The target is a clan AA aspartic protease from a Chloroflexota bacterium.

Target sequence: MIRGAVNAAYEPIVRIAVRGPSGLSREIEAIVDTGYNGYLTLPPALASALELPFVTSNPGLLADGTEVTFEVRSATVLWDGHPRDIDAHMSDATPLIGMRLLDGHSLHMDVLDGGRVAIAPLTAEPSTP

Starting nanobody, numbered sequentially along the chain: QVQLVESGGGLVQAGGSLRLSCAVSGRTSSVYAVGWFRQAPGKEREFVATILWEYDWPLYADSVKGRFTISRDTAKNMVFLQMNSLKIEDTALYYCAVGTESDWYSIYSPDEYDYWGQGTQVTVSS

Predicted starting complex, target first:
Amino acid sequence: MIRGAVNAAYEPIVRIAVRGPSGLSREIEAIVDTGYNGYLTLPPALASALELPFVTSNPGLLADGTEVTFEVRSATVLWDGHPRDIDAHMSDATPLIGMRLLDGHSLHMDVLDGGRVAIAPLTAEPSTP
Amino acid sequence: QVQLVESGGGLVQAGGSLRLSCAVSGRTSSVYAVGWFRQAPGKEREFVATILWEYDWPLYADSVKGRFTISRDTAKNMVFLQMNSLKIEDTALYYCAVGTESDWYSIYSPDEYDYWGQGTQVTVSS
Repeated sequence: MIRGAVNAAYEPIVRIAVRGPSGLSREIEAIVDTGYNGYLTLPPALASALELPFVTSNPGLLADGTEVTFEVRSATVLWDGHPRDIDAHMSDATPLIGMRLLDGHSLHMDVLDGGRVAIAPLTAEPSTP
Repeated sequence: QVQLVESGGGLVQAGGSLRLSCAVSGRTSSVYAVGWFRQAPGKEREFVATILWEYDWPLYADSVKGRFTISRDTAKNMVFLQMNSLKIEDTALYYCAVGTESDWYSIYSPDEYDYWGQGTQVTVSS
């Protein structure tokens, strides 16, 4: 289970640990964002500090239709007590936890300042449609 | 069923170094994390560092990051805390602790650690 809190800006914040291939590691605060369908976003400066390897660059669209290139680097996150290798998108904004990282988990939020955030594994195996 | 023996405490001048050791014995197959906590007189026991045993993944309190290094020796079932650039505020009784549950959200909390050593005193003088 992962725990956090909603802050005064109505952001559901959790702390996670991120590690690069050399063993360099940082704990970060990240926003749980159900509108982001990737794994994790990280600032390029942090990715450099952790020596995160380049994976690819993907084209994408911002909300206003502007075309951009999103750099992707690989990282290991400590997720629900276990290391998990994921692809992180580079972004200068506050780190986001996306739906792909939440896959297989329930998300609970008491939406108020200081409200509880909890991410817990689902107990049932998912069914394939 | 896990036993812990700390050693390596002592008196050291500010700016100096000490290395603490923790020997872990008994049913070690259930160990998830081995951590160090400290308690100064009149204060609550506080998190210093932990290492996730299987993953060799260290985690640190902000107050010690960059100065302290936790490491393990799996062949000898030992955990070490290398303490550099020691400050007067590092003075405390240091405890080794073992957590056995992978519900890790509070690995920073003493309540998540099931087994404790007796502690080793670290005293930093000016």

All structures and outcomes here are computed, so each change in binding is a prediction and not a measurement.

The first variant makes the replacements Y32F+E54K+W104Y in the nanobody. Y32, in CDR1, lies against target G81 and hydrogen-bonds to its backbone; E54, in CDR2, has no lasting contact; W104, in CDR3, rests on target L78. Predicted affinity rises, and this variant becomes the baseline. Y104 stays on L78, K54 remains free, and F32 only grazes L78 and G81. The pose shifts: binder Y55 now meets L78 and bonds to the G81 backbone, and binder L59 reaches target S25. Meanwhile, binder Y55 and D56 lose their backbone bonds to target R19, and Y55 no longer lies against target H82. Removing the Y32 hydroxyl may free G81 for Y55, but no replacement can be credited alone.

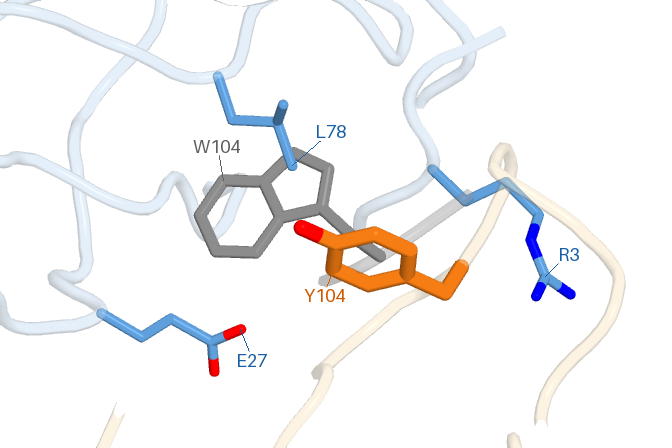
W104Y near target R3, E27 and L78, with the old binder laid onto the new pose, the old side chain in gray, the new in orange and target residues in blue. Throughout, dashed lines are the polar contacts of just the one model drawn; the discussion ignores those that don't recur across predictions.

Y105W+S106E alters neighbors in CDR3. Binder Y105 lies against target R3, G4 and R15, and S106 hydrogen-bonds to target E27. The modelled interaction gets much weaker, and the baseline stands. No reliable pose emerges, but a glutamate beside E27 would plausibly repel it, and tryptophan may fit the tyrosine's site poorly.

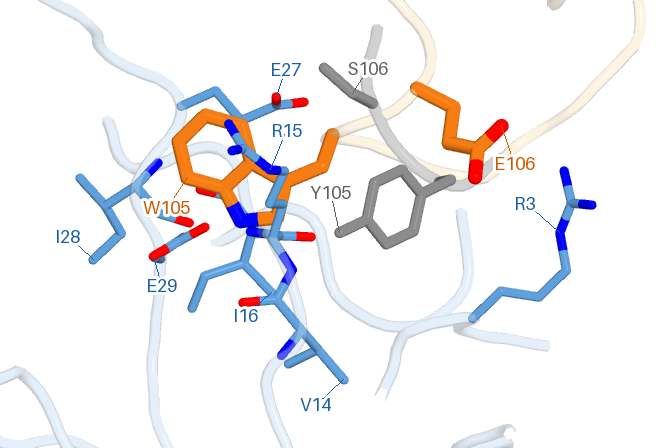
Y105W+S106E overlaid on the earlier pose, near target R3, R15, E27 and E29.

Y55S+Y105R replaces that same CDR3 tyrosine along with one in CDR2. Binder Y55 touches target L78, G81 and P83, with hydrogen bonds to H82 and the G81 backbone. Predicted affinity falls sharply. The nanobody sits differently, with S55 bonding to target G114 and R116, and R105 meeting target N7 and A9 and forming a salt bridge with E11. These contacts apparently cannot make up for those of the lost rings.

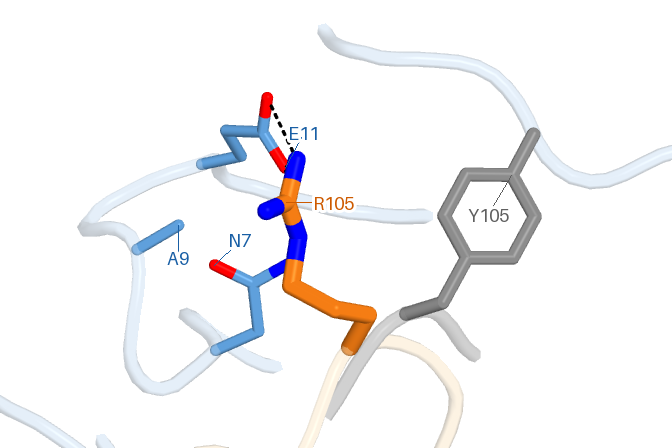
Y105R near target N7, A9 and E11, with the old binder laid onto the new pose.

In W57L+S102T, the CDR2 residue W57 covers target A17, V18, R19, S25, T76, V77, L78 and P83, and hydrogen-bonds to S25. Binder S102, in CDR3, merely brushes target M1 and G81. The pair is expected to hurt badly, and the complex cannot be placed with confidence. Leucine probably covers too little of this broad strand surface, and its side chain offers no hydrogen bond.

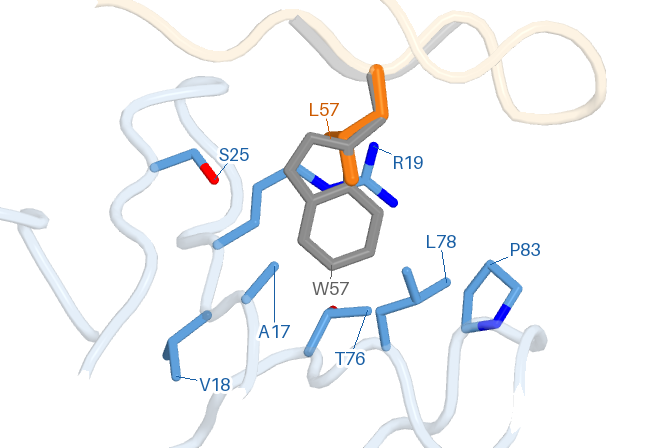
W57L overlaid on the earlier pose, among target A17, V18, R19, S25, T76, L78 and P83.

V31T+A33S+E101R changes two CDR1 residues and one in CDR3, none in steady contact with the target. The modelled interaction weakens greatly, so the baseline is kept. The new side chains make no lasting contact either, but the pose shifts. Binder F32 settles against target G81, while Y55 leaves target L78 and L59 leaves target S25 and R26. The effect seems indirect, perhaps acting through loop shape.

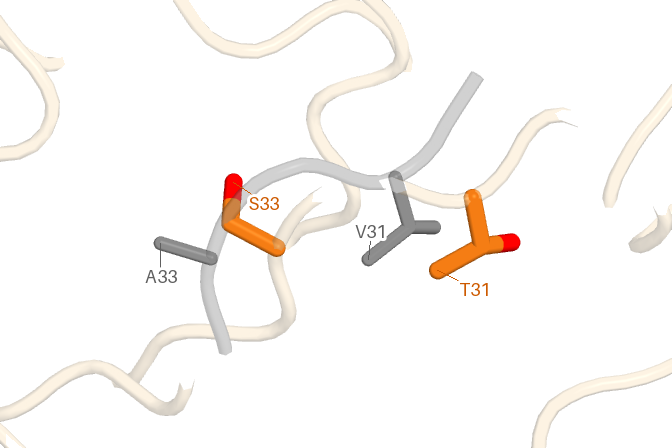
V31T+A33S, with no target residue close enough to be drawn.

D103S+Y104F returns to CDR3, where D103 lies against target M1 and bonds through its backbone to target R3, and Y104 rests on target L78. Predicted affinity drops steeply, and no dependable pose remains. Serine removes a negative charge near R3 and phenylalanine removes a hydroxyl; either loss could matter.

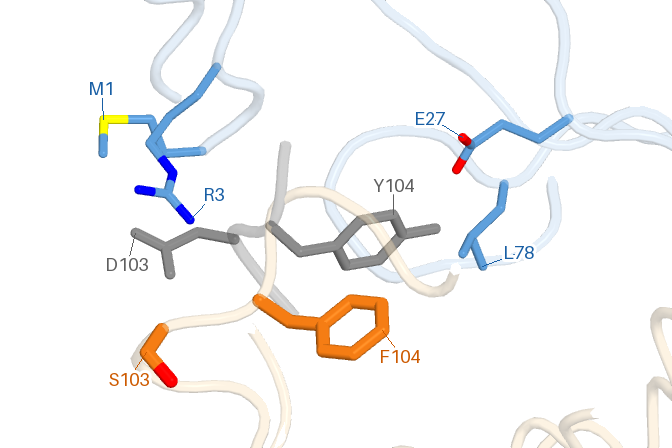
D103S+Y104F overlaid on the earlier pose, near target M1, R3, E27 and L78.

W57F+D103L pairs the tryptophan spread over the target's strands with the aspartate beside target M1 and R3. A large fall in affinity is predicted, with the binding mode left uncertain. Phenylalanine is aromatic but smaller than tryptophan and cannot bond to target S25, while leucine may be a poor neighbor for the charged R3.

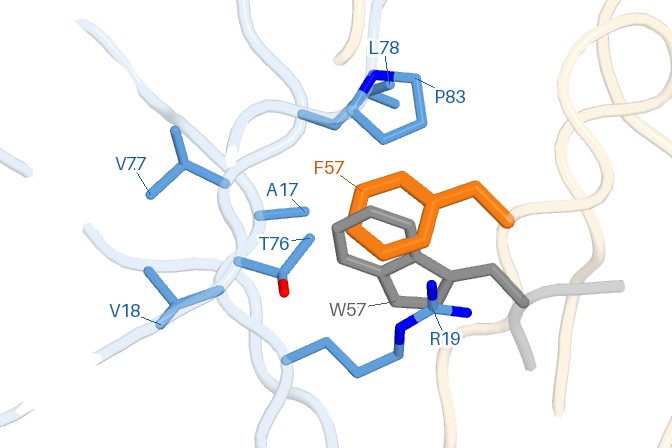
W57F among target A17, V18, R19, T76, V77, L78 and P83.

Y55M+L59Y+Y105W touches both contact loops. Binder Y55 spans target L78 to P83, L59 lies on target A17, S25 and R26, and Y105 meets target R3, G4 and R15. Together these replacements are expected to hurt greatly, and no trustworthy pose is found. Methionine cannot reproduce the bonds of a tyrosine hydroxyl, and the larger residues at 59 and 105 may crowd their sites.

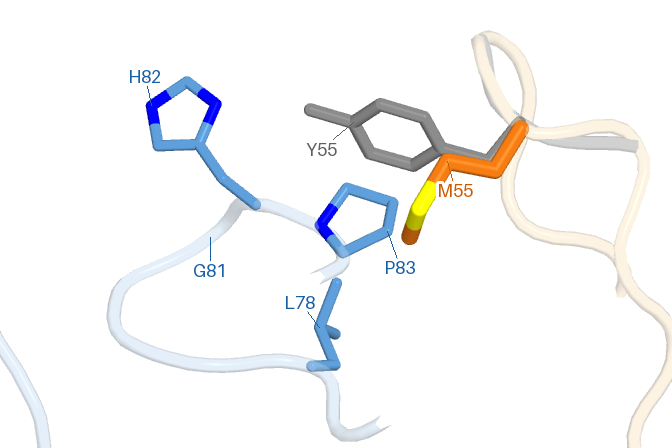
Y55M overlaid on the earlier pose, near target L78, G81, H82 and P83.

F32L+S106F replaces the CDR1 ring that grazes target L78 and G81 and the serine bonded to target E27. The modelled interaction becomes far weaker, without a well-defined pose. Phenylalanine at 106 puts nonpolar bulk where a small hydroxyl met a carboxylate, a likely liability, though L32 may also contribute.

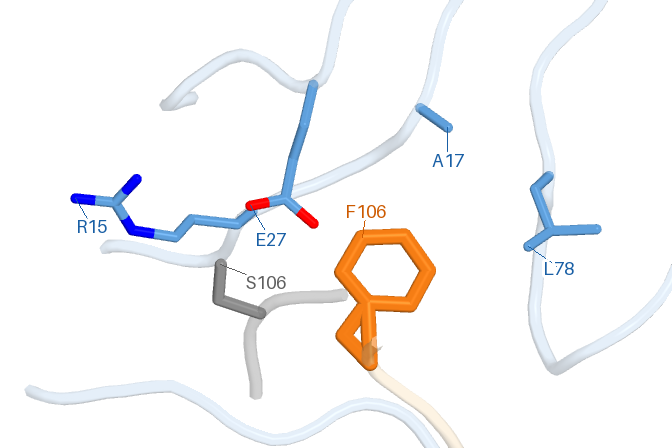
S106F overlaid on the earlier pose, near target R15, A17, E27 and L78.

In F32L+S102G+D103L, binder F32 and S102 both lightly touch target G81, and D103 adjoins target M1 and R3. Predicted affinity falls a long way, and the nanobody's placement is unresolved. Glycine could loosen CDR3 just where leucine removes its charge, although the effects cannot be separated.

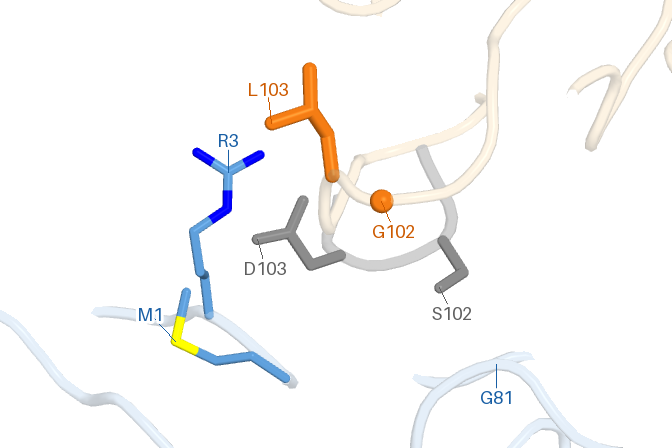
D103L+S102G overlaid on the earlier pose, near target M1, R3 and G81.

Y55N+D103W+Y105M changes the tyrosine bonded to target G81 and H82, together with the CDR3 aspartate and tyrosine that meet target R3. The result is a much weaker modelled interaction and no credible pose. Asparagine is polar but probably too short to stand in for Y55, and the other replacements alter both shape and charge around R3.

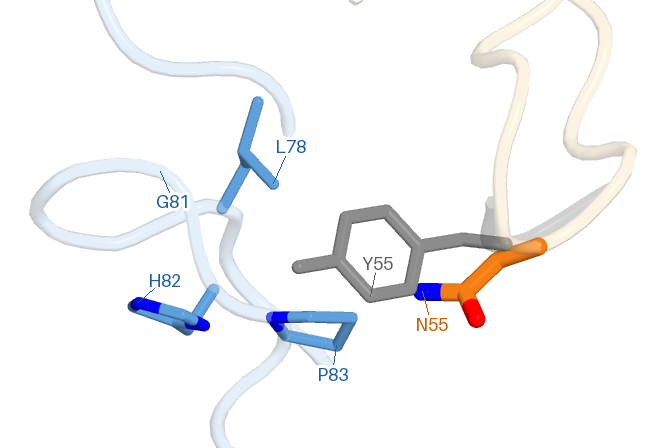
Y55N overlaid on the earlier pose, near target L78, G81, H82 and P83.

S106N+E112D acts on two polar CDR3 contacts, the hydrogen bond from S106 to target E27 and the salt bridge from E112 to target R3. Predicted affinity falls heavily. D112 keeps the bridge, but N106 has no steady partner. As the pose shifts, binder F32 closes on target G81, Y55 loses target L78 and its G81 bond, and L59 loses target S25. Losing the E27 bond may unseat CDR2, though the shorter acid at 112 could also pull the binder aside.

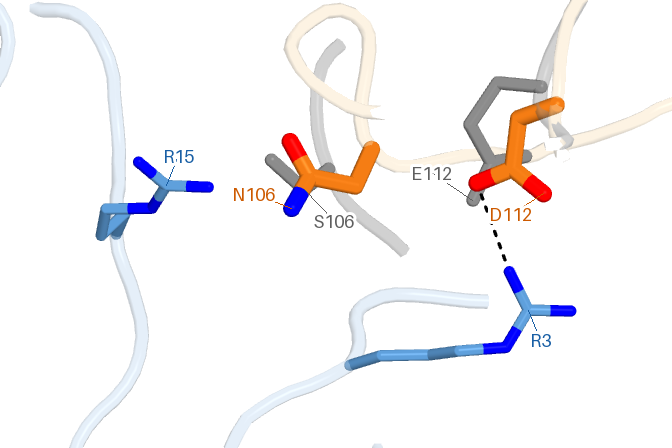
S106N+E112D near target R3 and R15, with the old binder laid onto the new pose.

D103E+Y105F+S106D alters the CDR3 stretch that contacts target M1, R3, G4, R15 and E27. It is expected to hurt severely. In a shifted pose, E103 only skims target D80, F105 skims M1, and D106 skims M1 and R3. Binder Y108 gains a hydrogen bond to E27, but Y55 and L59 suffer the same losses as in the preceding variant. Repulsion between D106 and E27 may displace the loop, and even the conservative replacements fail to hold their contacts here.

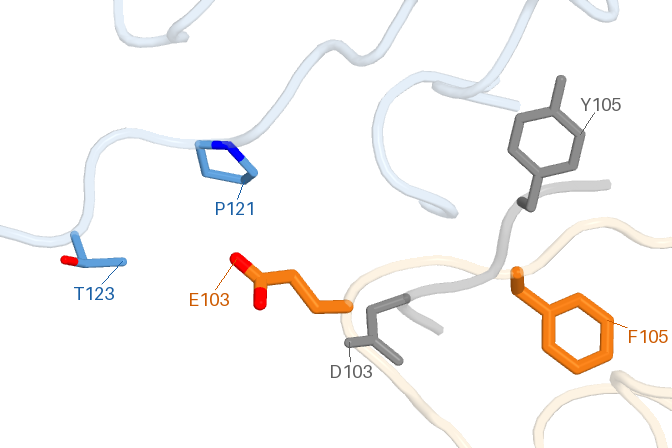
Y105F+D103E, with target P121 and T123 drawn and the old binder laid onto the new pose.

P58S+L59Y+Y105W replaces a CDR2 proline that brushes target S25, the adjacent leucine on target A17, S25 and R26, and the tyrosine by target R3, G4 and R15. The modelled interaction weakens drastically, and the pose is unreliable. Serine may relax the loop beside W57, but L59Y and Y105W, shared with an earlier weak variant, are also suspects.

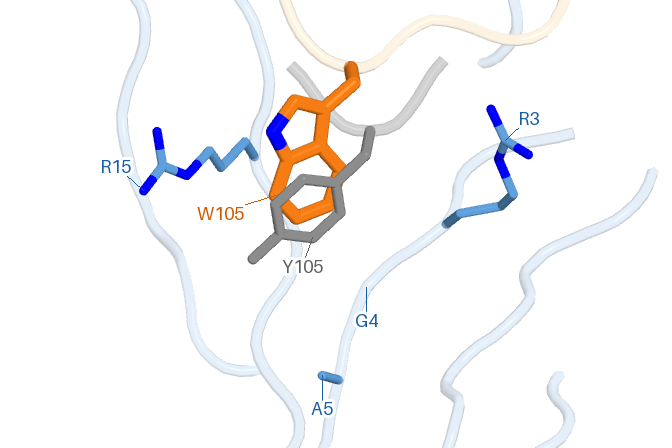
Y105W near target R3, G4, A5 and R15.

L52S+W57Y+Y104P changes three binder residues that meet target L78, with W57 also covering the surrounding strands. Predicted affinity plunges, leaving no settled pose. The nonpolar cover over L78 probably shrinks, and proline may distort the CDR3 backbone.

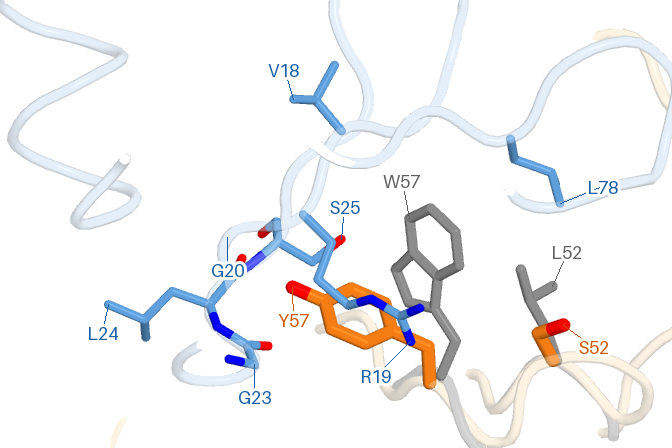
W57Y+L52S overlaid on the earlier pose, near target V18, R19, S25 and L78.

A33S+E101R changes a CDR1 alanine and a CDR3 glutamate, neither of which has a lasting target contact. Predicted affinity rises, and this variant becomes the new baseline. S33 makes no steady contact, and R101 lies near the like-charged target R3, so the contacts do not explain the gain. The much weaker V31T+A33S+E101R differs only at position 31, which implicates threonine there, at least alongside this pair.

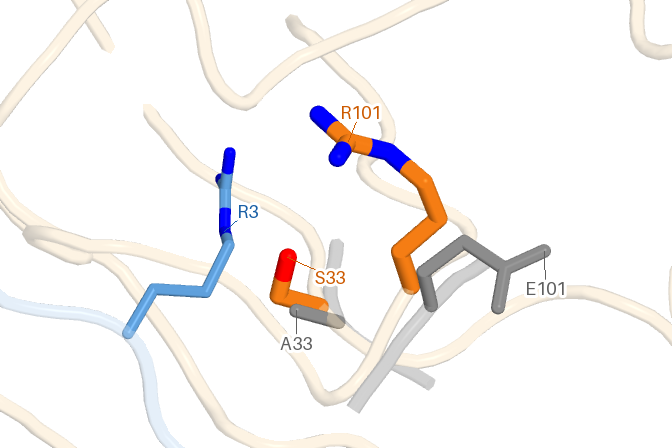
E101R+A33S, with target R3 drawn.

F32L+S106A+Y108L is built on that baseline. Binder F32 grazes target L78 and G81, S106 bonds to target E27, and Y108, in CDR3, lies against E27 and bonds to its backbone. These replacements are expected to hurt substantially, and the baseline stays. No pose can be trusted, but the missing hydroxyls at 106 and 108 probably leave E27 poorly engaged.

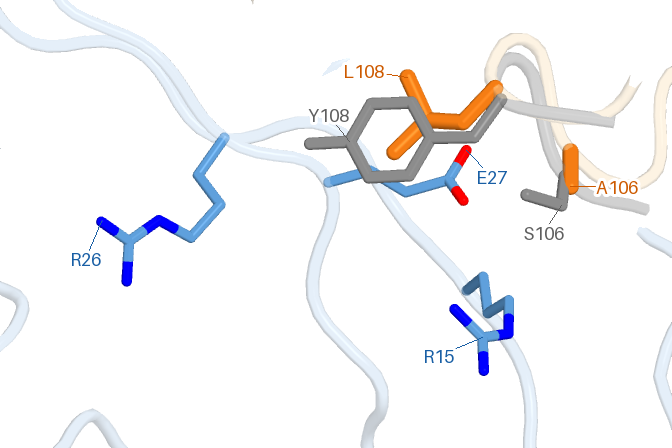
Y108L+S106A overlaid on the earlier pose, near target R15, R26 and E27.

The best design overall carries Y32F+A33S+E54K+E101R+W104Y. Its predicted affinity is far above that of the starting nanobody, and its interface is modelled with confidence.

Final sequence: QVQLVESGGGLVQAGGSLRLSCAVSGRTSSVFSVGWFRQAPGKEREFVATILWKYDWPLYADSVKGRFTISRDTAKNMVFLQMNSLKIEDTALYYCAVGTRSDYYSIYSPDEYDYWGQGTQVTVSS

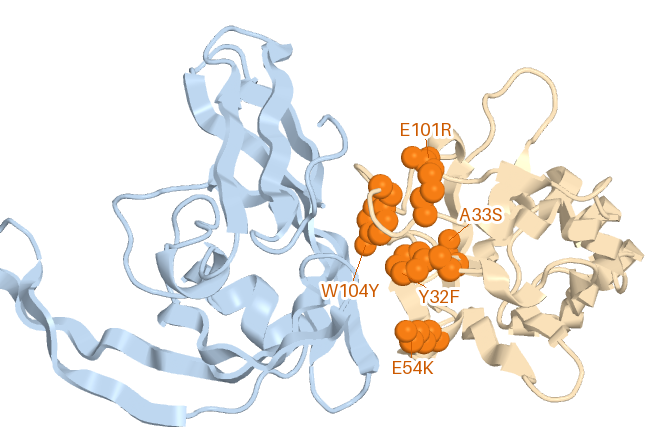
The final complex, with the target in pale blue, the binder in pale orange and side chains that differ from the start as orange spheres.

Against this target, the predictions favor a broad aromatic contact from CDR2. Binder position 57 suits tryptophan, which covers the target strands around A17–R19 and T76–L78 and bonds to S25. Position 55 suits tyrosine, whose ring meets target L78 and P83 and which bonds to G81 and H82. Binder L52 and Y104 complete the cover over L78, while P58 and L59 hold the edge at target S25.

The other side calls for closely fitted polar groups. Target R3 is met by the backbone of binder D103, the ring of Y105 and the carboxylate of E112. Target E27 is met by the small hydroxyl of S106, the backbone of I107 and the side chain of Y108. Framework D62 adds a salt bridge to target R26.

The predictions disfavor smaller residues at binder positions 55 and 57, leucine at 32, threonine at 31, acidic or bulky residues at 106, and departures from D103 or Y105. Because replacements came in groups, most of these cautions are inferences. The predicted gains come from variants that leave the main anchors intact and change their surroundings, with tryptophan to tyrosine at 104 preserving an aromatic contact.